# Side-chain swaps in an antibody against a Bacteroides efflux protein

How can an antibody grip a helical surface where acidic and basic side chains lie among aromatic and aliphatic ones? Charged groups need partners to make up for the water they lose, while nonpolar groups need a close fit. This is the problem posed by an outer membrane efflux protein from Bacteroides oleiciplenus YIT 12058. All structures and binding effects here are computed, not measured.

The target sequence, possibly a single domain, is: MYSEIEQAVADMNGQADEFYQADRQEEAMKIAHQLNLRKYEEGLVSAIDLHTSANRLMQARAEKLNARLKYSLKKRLVNYYKGEPFIGE

The starting antibody variable domains are: VH: QVQLQESGAEVMKPGASVKISCKATGYTSDDEDMEWMKQRPGGGLEYIGEIDEVLGGTYYNEKFKGKATFTADTSSNTAYMQLSSLTSEDSAVYYCARDGPTLDYWGQGTTLTVSS VL: DIELTQSPATLSVTPGDSVSLSCRASQSVSNRLHWYQQKSHEPPRLLIKYASDSESGIPSRFSGSGSGTDFTLSINSVETEDFGMYFCGQFYDIPSTFGGGTKLEIK

Predicted structure:
């Protein structure tokens, strides 16, 4: 099996998957909060319900940010390995 | 929403150097890297490389080592690409782009024309 | 480097036609293939991410399919604003690479 470079690429793509999942979750929470906002304006849900969905959206955004940063770190490692000259082949 | 504003079009002579800027604005200061692409007329896109604007780490596609140099000024949220020893092969539109694994945001492009 | 081969190079169609654009990778890129639209004098615009997931605000007539090495962008009932260039890009390995593009033009 090839070496630290292929493992680093696999790890980077694992973080890209986590980012994709976090991105989908953030979109779902945004839609849910927008629905709750409309219901709140119509008197159909409480201010507590509105704040609950707002907090879930903010948490999803934080998780998306964290996943993006982890992807960037793994990408840095791939960049580091690929930036060194090839020797002996 | 992130917006990327590149510097204006340049007309340069062979052998000169040019520095293209890309300023990021909007609320996403937690974005990772600035990536750079080249597009020749009628052609596809080529990835030049990237710079981590916070840590200063760089990666250059082998095709562009020695041609492109990245720097950044974190206080102004501006990344720079310098192209050296210009030839007609460097005539292209250059894009900066951002936002992780999908590149959601692109600058408007900087047209570089190298002619004698 | 992973090569992406797009075909056909040009599609000439009448508005209302449905079309499919192909992108083939020289090795597996899993689902790390994205589709971009580029109109004249504009930067690329992300249409489809991760082979099949539409970007927010993209009309439903655009869809993507495939994984590994063979990918398809489908446009159901082409509209006049859809004419332009379409690129695929892979972000599985570094350097990221792009296909040569397919030009969608009016017949």
């Amino acid at each position: 099996m090839y070496s630290e470079i292929e493992q680093a690429v696999a790890d980077m793509n694992g973080q890209a998957d986590e980012f994709y999942q976090a991105d989908r979750q953030e979109e779902a929470m945004k839609i849910a909060h927008q629905l709750n906002l409309r219901k709140y304006e119509e008197g159909l849900v409480s201010a507590i319900d509105l704040h609950t969905s707002a907090n879930r959206l903010m948490q999803a955004r934080a998780e998306k940010l964290n996943a993006r940063l982890k992807y960037s770190l793994k990408k840095r490692l791939v960049n580091y390995y690929k930036g060194e000259p090839f020797i002996g082949e | 929403q992130v917006q990327l504003q590149e510097s204006g079009a340049e007309v340069m002579k062979p052998g000169a150097s040019v520095k293209i800027s890309c300023k990021a604005t909007g609320y996403t200061s937690d974005d990772e890297d600035m990536e750079w692409m080249k597009q020749r007329p009628g052609g596809g896109l080529e990835y030049i490389g990237e710079i981590d604007e916070v840590l200063g780490g760089t990666y250059y596609n082998e095709k562009f080592k020695g041609k492109a140099t990245f720097t950044a000024d974190t206080s102004s949220n501006t990344a720079y690409m310098q192209l050296s020893s210009l030839t007609s092969e460097d005539s292209a539109v250059y894009y900066c782009a951002r936002d992780g694994p999908t590149l959601d945001y692109w600058g408007q492009g900087t047209t570089l024309t190298v002619s004698s | 480097d992973i090569e992406l081969t797009q075909s056909p190079a040009t599609l000439s169609v009448t508005p209302g036609d449905s079309v499919s654009l192909s992108c083939r990778a020289s090795q597996s890129v899993s689902n790390r293939l994205h589709w971009y639209q580029q109109k004249s004098h504009e930067p690329p615009r992300l249409l489809i991410k991760y082979a099949s997931d539409s970007e927010s605000g993209i009309p439903s007539r655009f869809s993507g399919s495939g994984s590994g090495t063979d990918f398809t962008l489908s446009i159901n009932s082409v509209e006049t604003e859809d004419f332009g260039m379409y690129f695929c890009g892979q972000f599985y390995d570094i350097p990221s690479t792009f296909g040569g593009g397919t030009k969608l033009e009016i017949k």

Numbering runs sequentially along each chain, without an antibody numbering scheme. Antibody residues are marked heavy or light, and all others belong to the target. Each step starts from the best design so far and is compared with it.

## Step 1: light tyrosine 92 to threonine

Which way does this swap move predicted binding? Upward: it improves, and light Thr92 is carried forward.

In CDR-L3, light Tyr92 packs against Asn13 and hydrogen-bonds to it through its backbone. Threonine keeps the bond without the packing, while heavy Pro101 gains contact with Ala16 and light Lys49 with Tyr20. The smaller side chain may let neighbouring loops settle better.

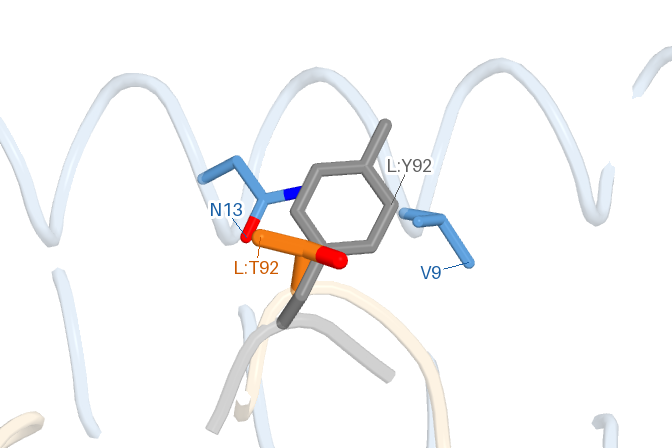
Light tyrosine 92 to threonine near Val9 and Asn13, with the old side chain gray, the new one orange and target residues blue. These views use one predicted model apiece and draw its polar contacts as dashes; the text goes by what most predictions agree on, which may be fewer bonds.

## Step 2: heavy proline 101 to glutamate, light tyrosine 50 to valine

Is this pair a help, a hindrance or neither? A large predicted hindrance.

Heavy Pro101, in CDR-H3, sits against Ala16, Phe19 and Tyr71. Light Tyr50, in CDR-L2, packs on Asp17 and Tyr20 and hydrogen-bonds to Asp17 and the helix backbone. The variant has no reliable pose, but a charge in a nonpolar patch and the loss of a bonding ring are both plausible costs.

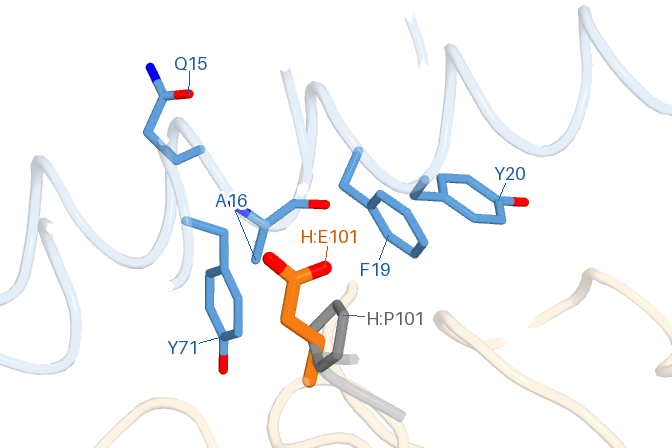
Heavy proline 101 to glutamate, laid onto the earlier pose, near Ala16, Phe19, Tyr20 and Tyr71.

## Step 3: heavy glutamate 35 to threonine, light threonine 92 to serine

Before we order this pair, does it hurt? Yes, modelled binding suffers.

Light Ser92 keeps the backbone bond to Asn13, but heavy Thr35 cannot replace glutamate's salt bridge to Lys75. The pose shifts, and heavy Asp99 loses its bridge to Arg68. The missing charge is a likely cause, though neither swap is tested alone.

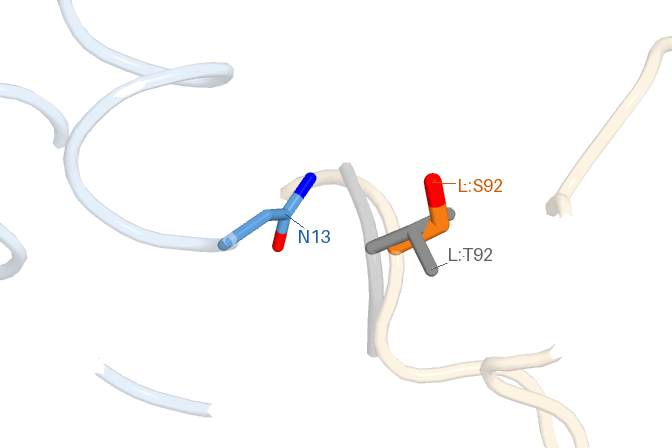
Light threonine 92 to serine beside Asn13.

## Step 4: heavy aspartate 33 to glycine, light threonine 92 to tyrosine

True or false: this variant binds about as well as the best design so far? False; it is predicted to bind worse.

Heavy Asp33 only grazes Lys75, and glycine makes no lasting contact. Light Tyr92 packs on Asn13 again, while heavy Asp99 trades Arg68 for Lys75. Reversing step 1 could explain the decline, although glycine may contribute.

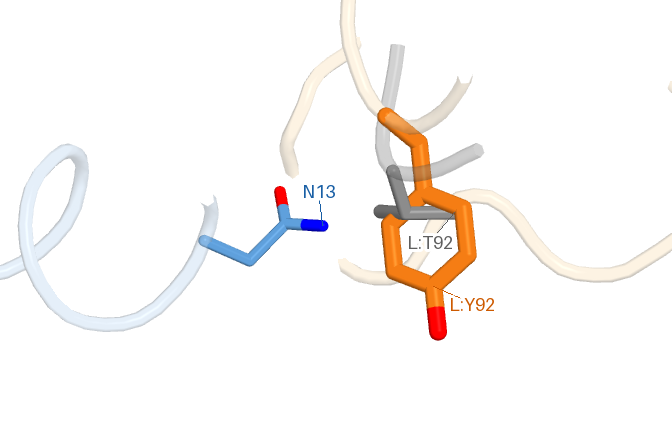
Light threonine 92 to tyrosine beside Asn13.

## Step 5: heavy aspartate 31 to histidine, light arginine 32 to tyrosine

If we introduce both swaps, does binding go down? Yes, the prediction drops sharply.

In CDR-H1, heavy position 31 moves its contact from Arg68 to Leu69. In CDR-L1, light Arg32 forms a salt bridge with Asp17, which tyrosine replaces with a hydrogen bond and packing. A neutral hydroxyl may be a poor substitute for the positive charge.

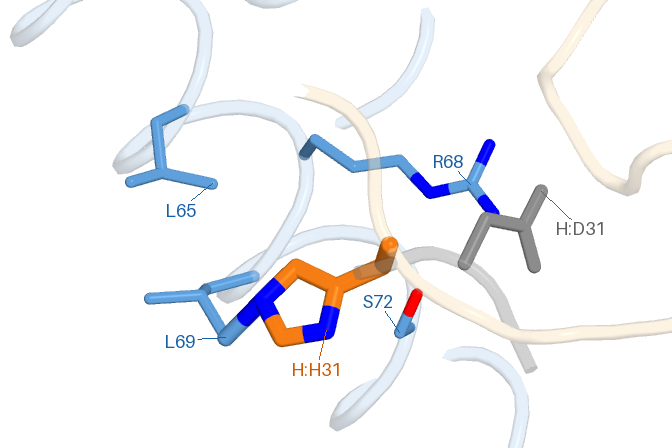
Heavy aspartate 31 to histidine near Leu65, Arg68, Leu69 and Ser72.

## Step 6: light arginine 32 to tyrosine

What should we expect from this swap alone? Binding is likely to be greatly impaired.

Light Tyr32 packs on Asn13 and bonds to its backbone, but the Asp17 bridge is gone. Light Tyr50 also loses its bonds to the backbone of Ala16 and Asp17. This swap is enough to account for step 5, and suggests that the charge pair steadies its neighbours.

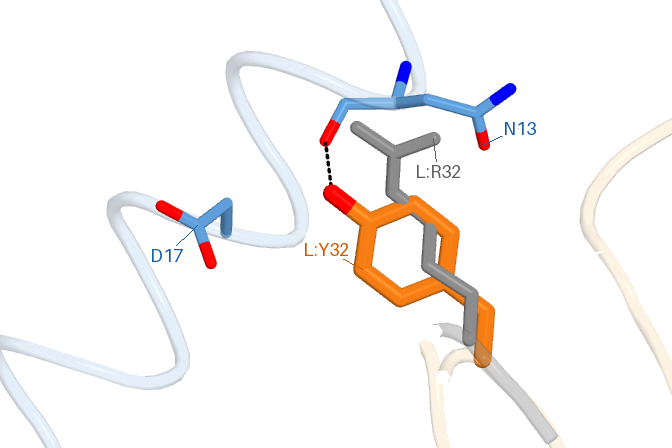
Light arginine 32 to tyrosine near Asn13 and Asp17.

## Step 7: heavy proline 101 to leucine

In which direction does binding change? Steeply downward, by prediction.

Heavy Leu101 touches the same Ala16, Phe19 and Tyr71, so its partners do not explain the drop. Nearby, light Lys49 loses Tyr20 and light Tyr50 loses its bond to Ala16. Nonpolar character is apparently not enough; proline's compact ring and constrained backbone may matter.

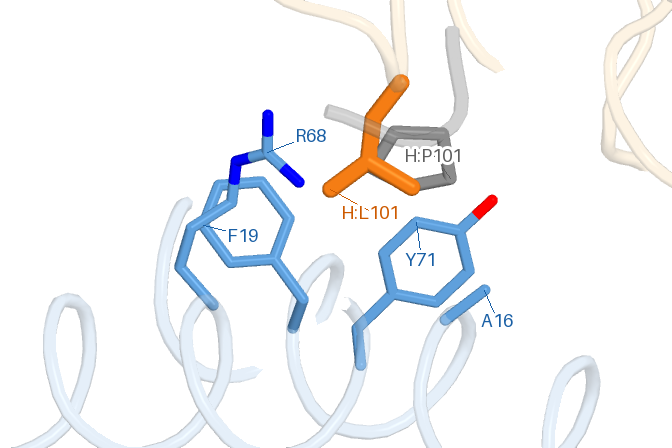
Heavy proline 101 to leucine near Ala16, Phe19, Arg68 and Tyr71.

## Step 8: heavy serine 29 to arginine, heavy aspartate 99 to glutamine

What is the verdict on this pair: help, hindrance or neither? Neither, as modelled, so it is not kept.

Heavy Ser29 only brushes Arg68, and arginine finds no stable partner. Heavy Gln99 gives up aspartate's bridge to Arg68 for a faint touch on Lys75. That bridge appears dispensable, at least in this combination.

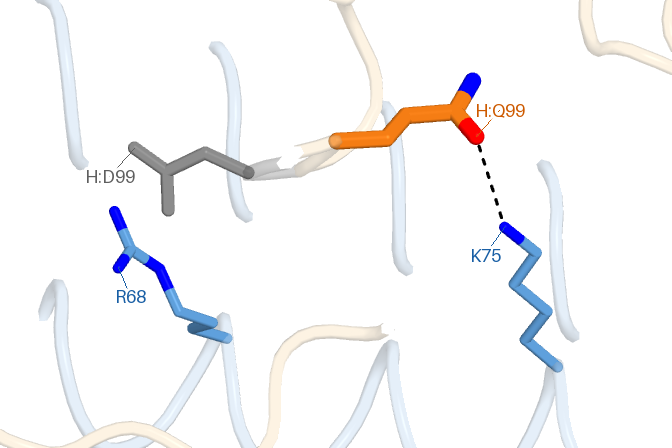
Heavy aspartate 99 to glutamine near Arg68 and Lys75.

## Step 9: heavy aspartate 30 to methionine, heavy aspartate 33 to histidine

Would ordering these swaps cost us binding? No, they are predicted to be essentially neutral, and are left out.

Heavy Met30 keeps aspartate's contact with Leu65 and exchanges Leu69 for Arg68. Heavy His33 packs on Ser72 instead of skimming Lys75. Neither acid holds a salt bridge in the best design so far, which may explain the tolerance.

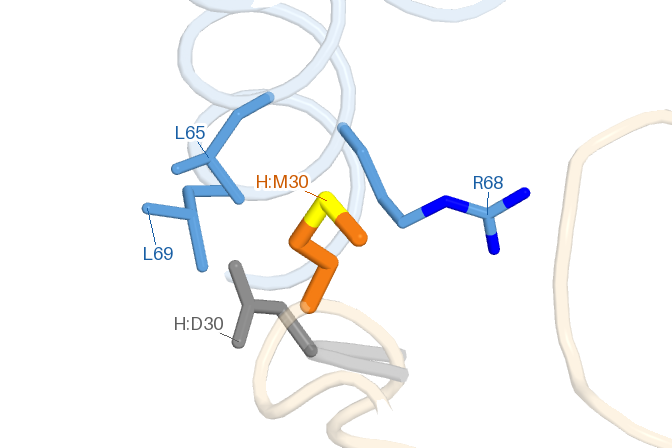
Heavy aspartate 30 to methionine near Leu65, Arg68 and Leu69.

## Step 10: light aspartate 53 to isoleucine, light threonine 92 to histidine

Is it true that this pair leaves binding about equal? No; computed binding is worse.

Light Asp53, in CDR-L2, hydrogen-bonds to Tyr20 and bridges to Arg24. Isoleucine can do neither and only packs on Tyr20. Light His92 keeps the Asn13 backbone bond, but heavy Pro101 loses Ala16. Lost polar contacts, added bulk or both could be responsible.

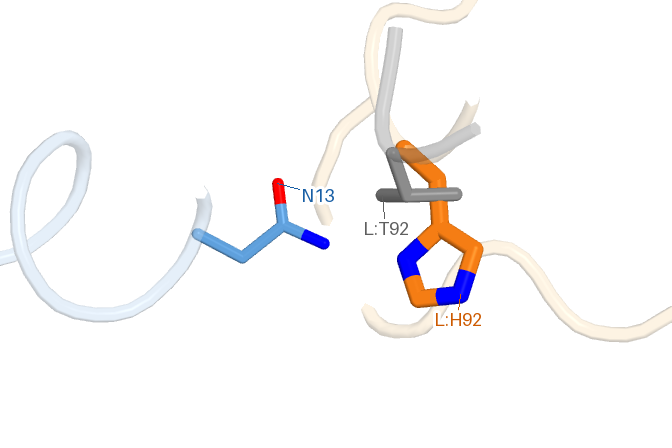
Light threonine 92 to histidine beside Asn13.

## Step 11: heavy leucine 55 to isoleucine, light arginine 32 to tyrosine

So does binding fall with these two? Yes, it is expected to fall a long way.

In CDR-H2, heavy Ile55 packs against Arg76, which leucine hardly reaches. Light Tyr32 contacts Asp17 and the Asn13 backbone but forms no salt bridge. Given step 6, the light swap is the probable cause.

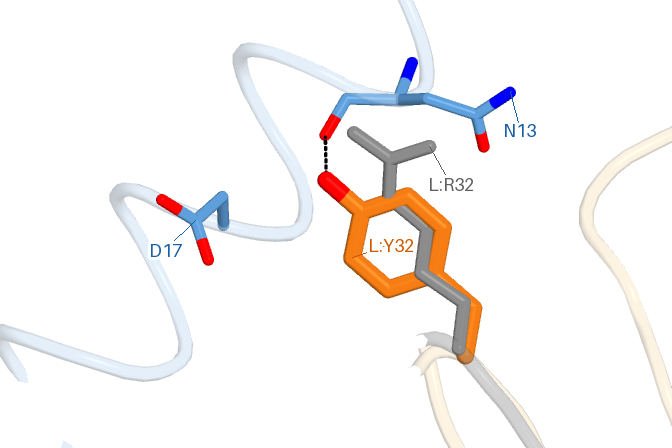
Light arginine 32 to tyrosine beside Asn13 and Asp17.

## Step 12: heavy proline 101 to aspartate, light arginine 32 to isoleucine

How should this variant compare with the best design so far? Its binding is likely to be far weaker.

The complex cannot be modelled with confidence. Heavy Asp101 brings charge to the position facing Ala16, Phe19 and Tyr71, and light Ile32 has none to offer Asp17. Either could be damaging.

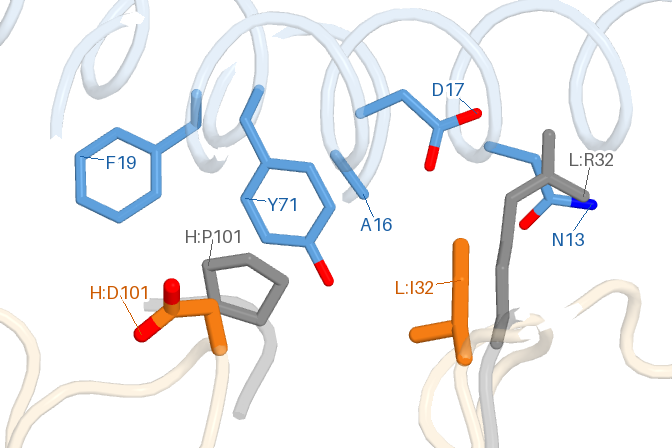
Heavy proline 101 to aspartate and light arginine 32 to isoleucine, with Asn13, Ala16, Asp17, Phe19 and Tyr71.

## Step 13: heavy leucine 55 to aspartate, light tyrosine 50 to asparagine

Does this pair send binding up or down? Down: predicted binding deteriorates.

Heavy Asp55 gains a bridge to Arg76. The short light Asn50, however, retains only the Tyr20 contact and none of tyrosine's hydrogen bonds. Light Glu55 also comes close to the like-charged Asp23. These costs seem to outweigh the new bridge.

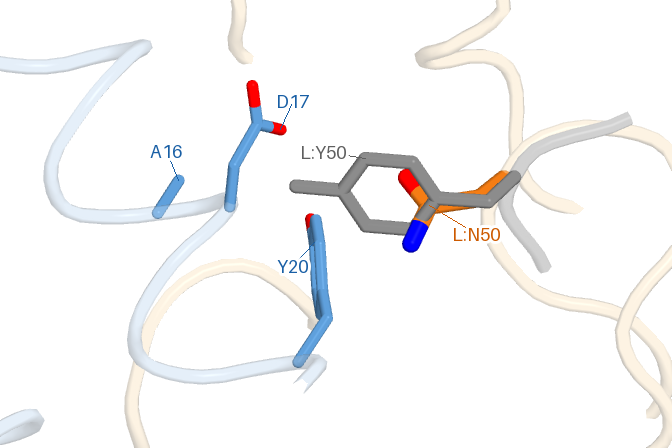
Light tyrosine 50 to asparagine near Ala16, Asp17 and Tyr20.

## Step 14: heavy aspartate 99 to arginine, light arginine 32 to aspartate

Do these charge reversals help, hinder or do neither? They are predicted to hinder severely.

The bridges to Arg68 and Asp17 vanish, and neither new residue holds a contact. Each now carries the same charge as its former partner, so repulsion is plausible. Steps 6 and 8 point to the light swap as the greater suspect.

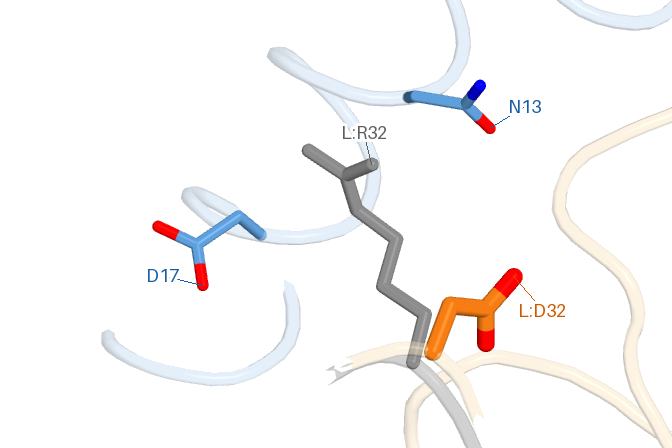
Light arginine 32 to aspartate near Asn13 and Asp17.

## Step 15: heavy aspartate 52 to alanine, heavy glycine 100 to proline

Before this pair goes on order, is there any harm in it? No, modelled binding is essentially unchanged, and the best design so far stands.

Heavy Ala52, like the aspartate, scarcely meets Arg76. Heavy Pro100 turns glycine's faint contacts into packing on Tyr71 and a backbone bond with Arg68. Light Tyr50 loses a bond to the Asp17 backbone, so gains and losses may cancel.

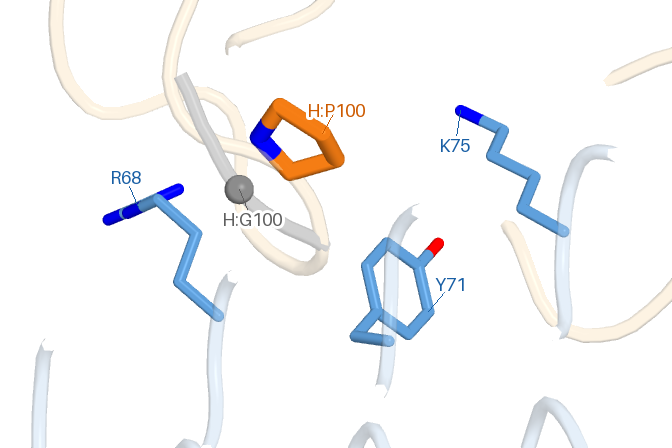
Heavy glycine 100 to proline near Arg68, Tyr71 and Lys75.

## Step 16: light tyrosine 50 to arginine, light phenylalanine 91 to tyrosine

True or false: binding stays about level? False; the variant is expected to bind worse.

Light position 91 remains at the fringe of Met12 and Asn13. Light Arg50 packs on Asp17 and Tyr20 and bridges to Asp17, but loses tyrosine's bonds to the helix backbone. A flexible cation may not replace that rigid ring, though the second swap could contribute.

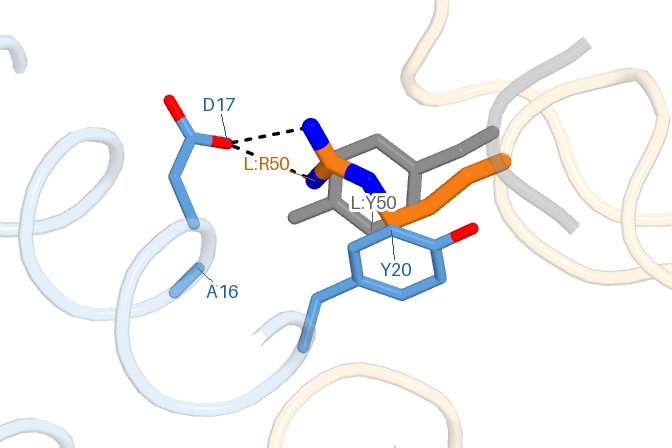
Light tyrosine 50 to arginine near Ala16, Asp17 and Tyr20.

## Step 17: heavy leucine 55 to isoleucine

If we make only this swap, does binding drop? No, the prediction holds steady, and leucine stays.

Heavy Ile55 packs more closely on Arg76, while heavy Glu50 loses contact with Asn79. Rearranging a nonpolar side chain here seems to matter little, which supports blaming light Tyr32 in step 11.

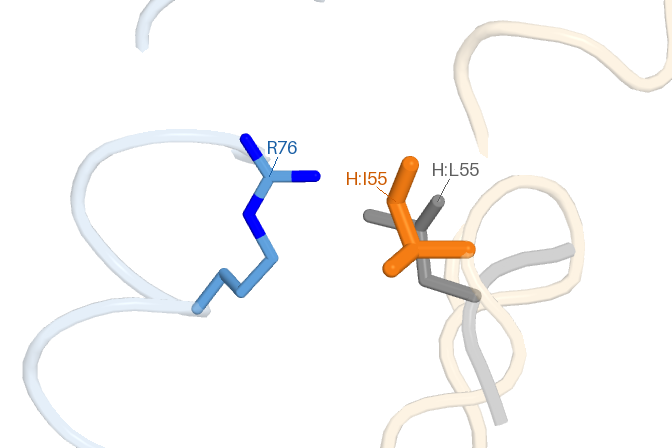
Heavy leucine 55 to isoleucine beside Arg76.

## Step 18: heavy glutamate 32 to tyrosine, heavy glycine 57 to aspartate

What outcome should we expect from this pair? Binding is likely to improve, and both swaps are kept.

Neither original residue has a lasting target contact. Heavy Tyr32, in CDR-H1, packs on Phe19 and Asp23 and hydrogen-bonds to Asp23 and Lys64. Heavy Asp57, in CDR-H2, bridges to Arg76. The pose shifts: Arg68 bonds to the backbone of heavy residues 30 to 32 and bridges to heavy Asp33, while heavy Glu35 loses Lys75. Putting idle positions to work probably helps, but the credit cannot be divided.

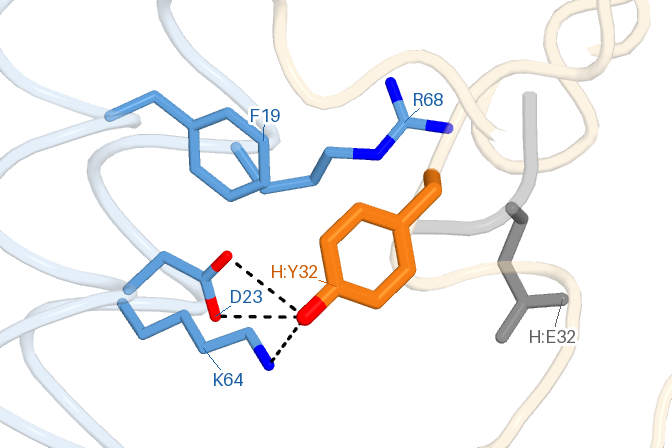
Heavy glutamate 32 to tyrosine near Phe19, Asp23, Lys64 and Arg68, with the old binder laid onto the new pose.

## The resulting design

The best design overall carries light Thr92, heavy Tyr32 and heavy Asp57. It is predicted to bind far better than the starting antibody, with a confidently modelled interface.

Its sequence is: VH: QVQLQESGAEVMKPGASVKISCKATGYTSDDYDMEWMKQRPGGGLEYIGEIDEVLGDTYYNEKFKGKATFTADTSSNTAYMQLSSLTSEDSAVYYCARDGPTLDYWGQGTTLTVSS VL: DIELTQSPATLSVTPGDSVSLSCRASQSVSNRLHWYQQKSHEPPRLLIKYASDSESGIPSRFSGSGSGTDFTLSINSVETEDFGMYFCGQFTDIPSTFGGGTKLEIK

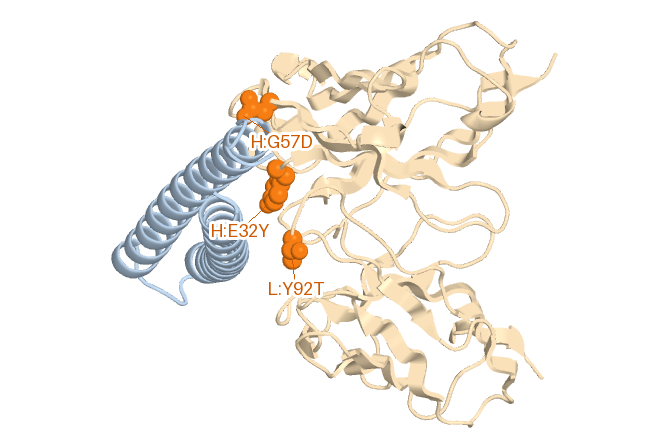
The whole final complex, with the target pale blue, the binder pale orange and side chains that differ from the start as orange spheres.

## What this target wants from a binder

The predictions favor a positive charge at light 32 facing Asp17, and a compact proline at heavy 101 against Ala16 and Tyr71. Single swaps support both, as they do threonine over tyrosine at light 92, where the backbone bonds to Asn13.

Paired swaps suggest keeping light Tyr50 against Asp17 and Tyr20, keeping light Asp53 opposite Arg24, and combining a hydrogen-bonding aromatic at heavy 32 with an acid at heavy 57. In the final model, acids meet much of the basic surface: heavy Asp33, Glu50, Asp52 and Asp57 engage Arg68, Lys75 and Arg76, and light Asp93 pairs with Lys82.

The predictions argue against removing or reversing the charge at light 32, putting leucine or an acid at heavy 101, and placing large rings at light 92. They also discourage trading away light Tyr50's hydrogen bonds, even for a new salt bridge.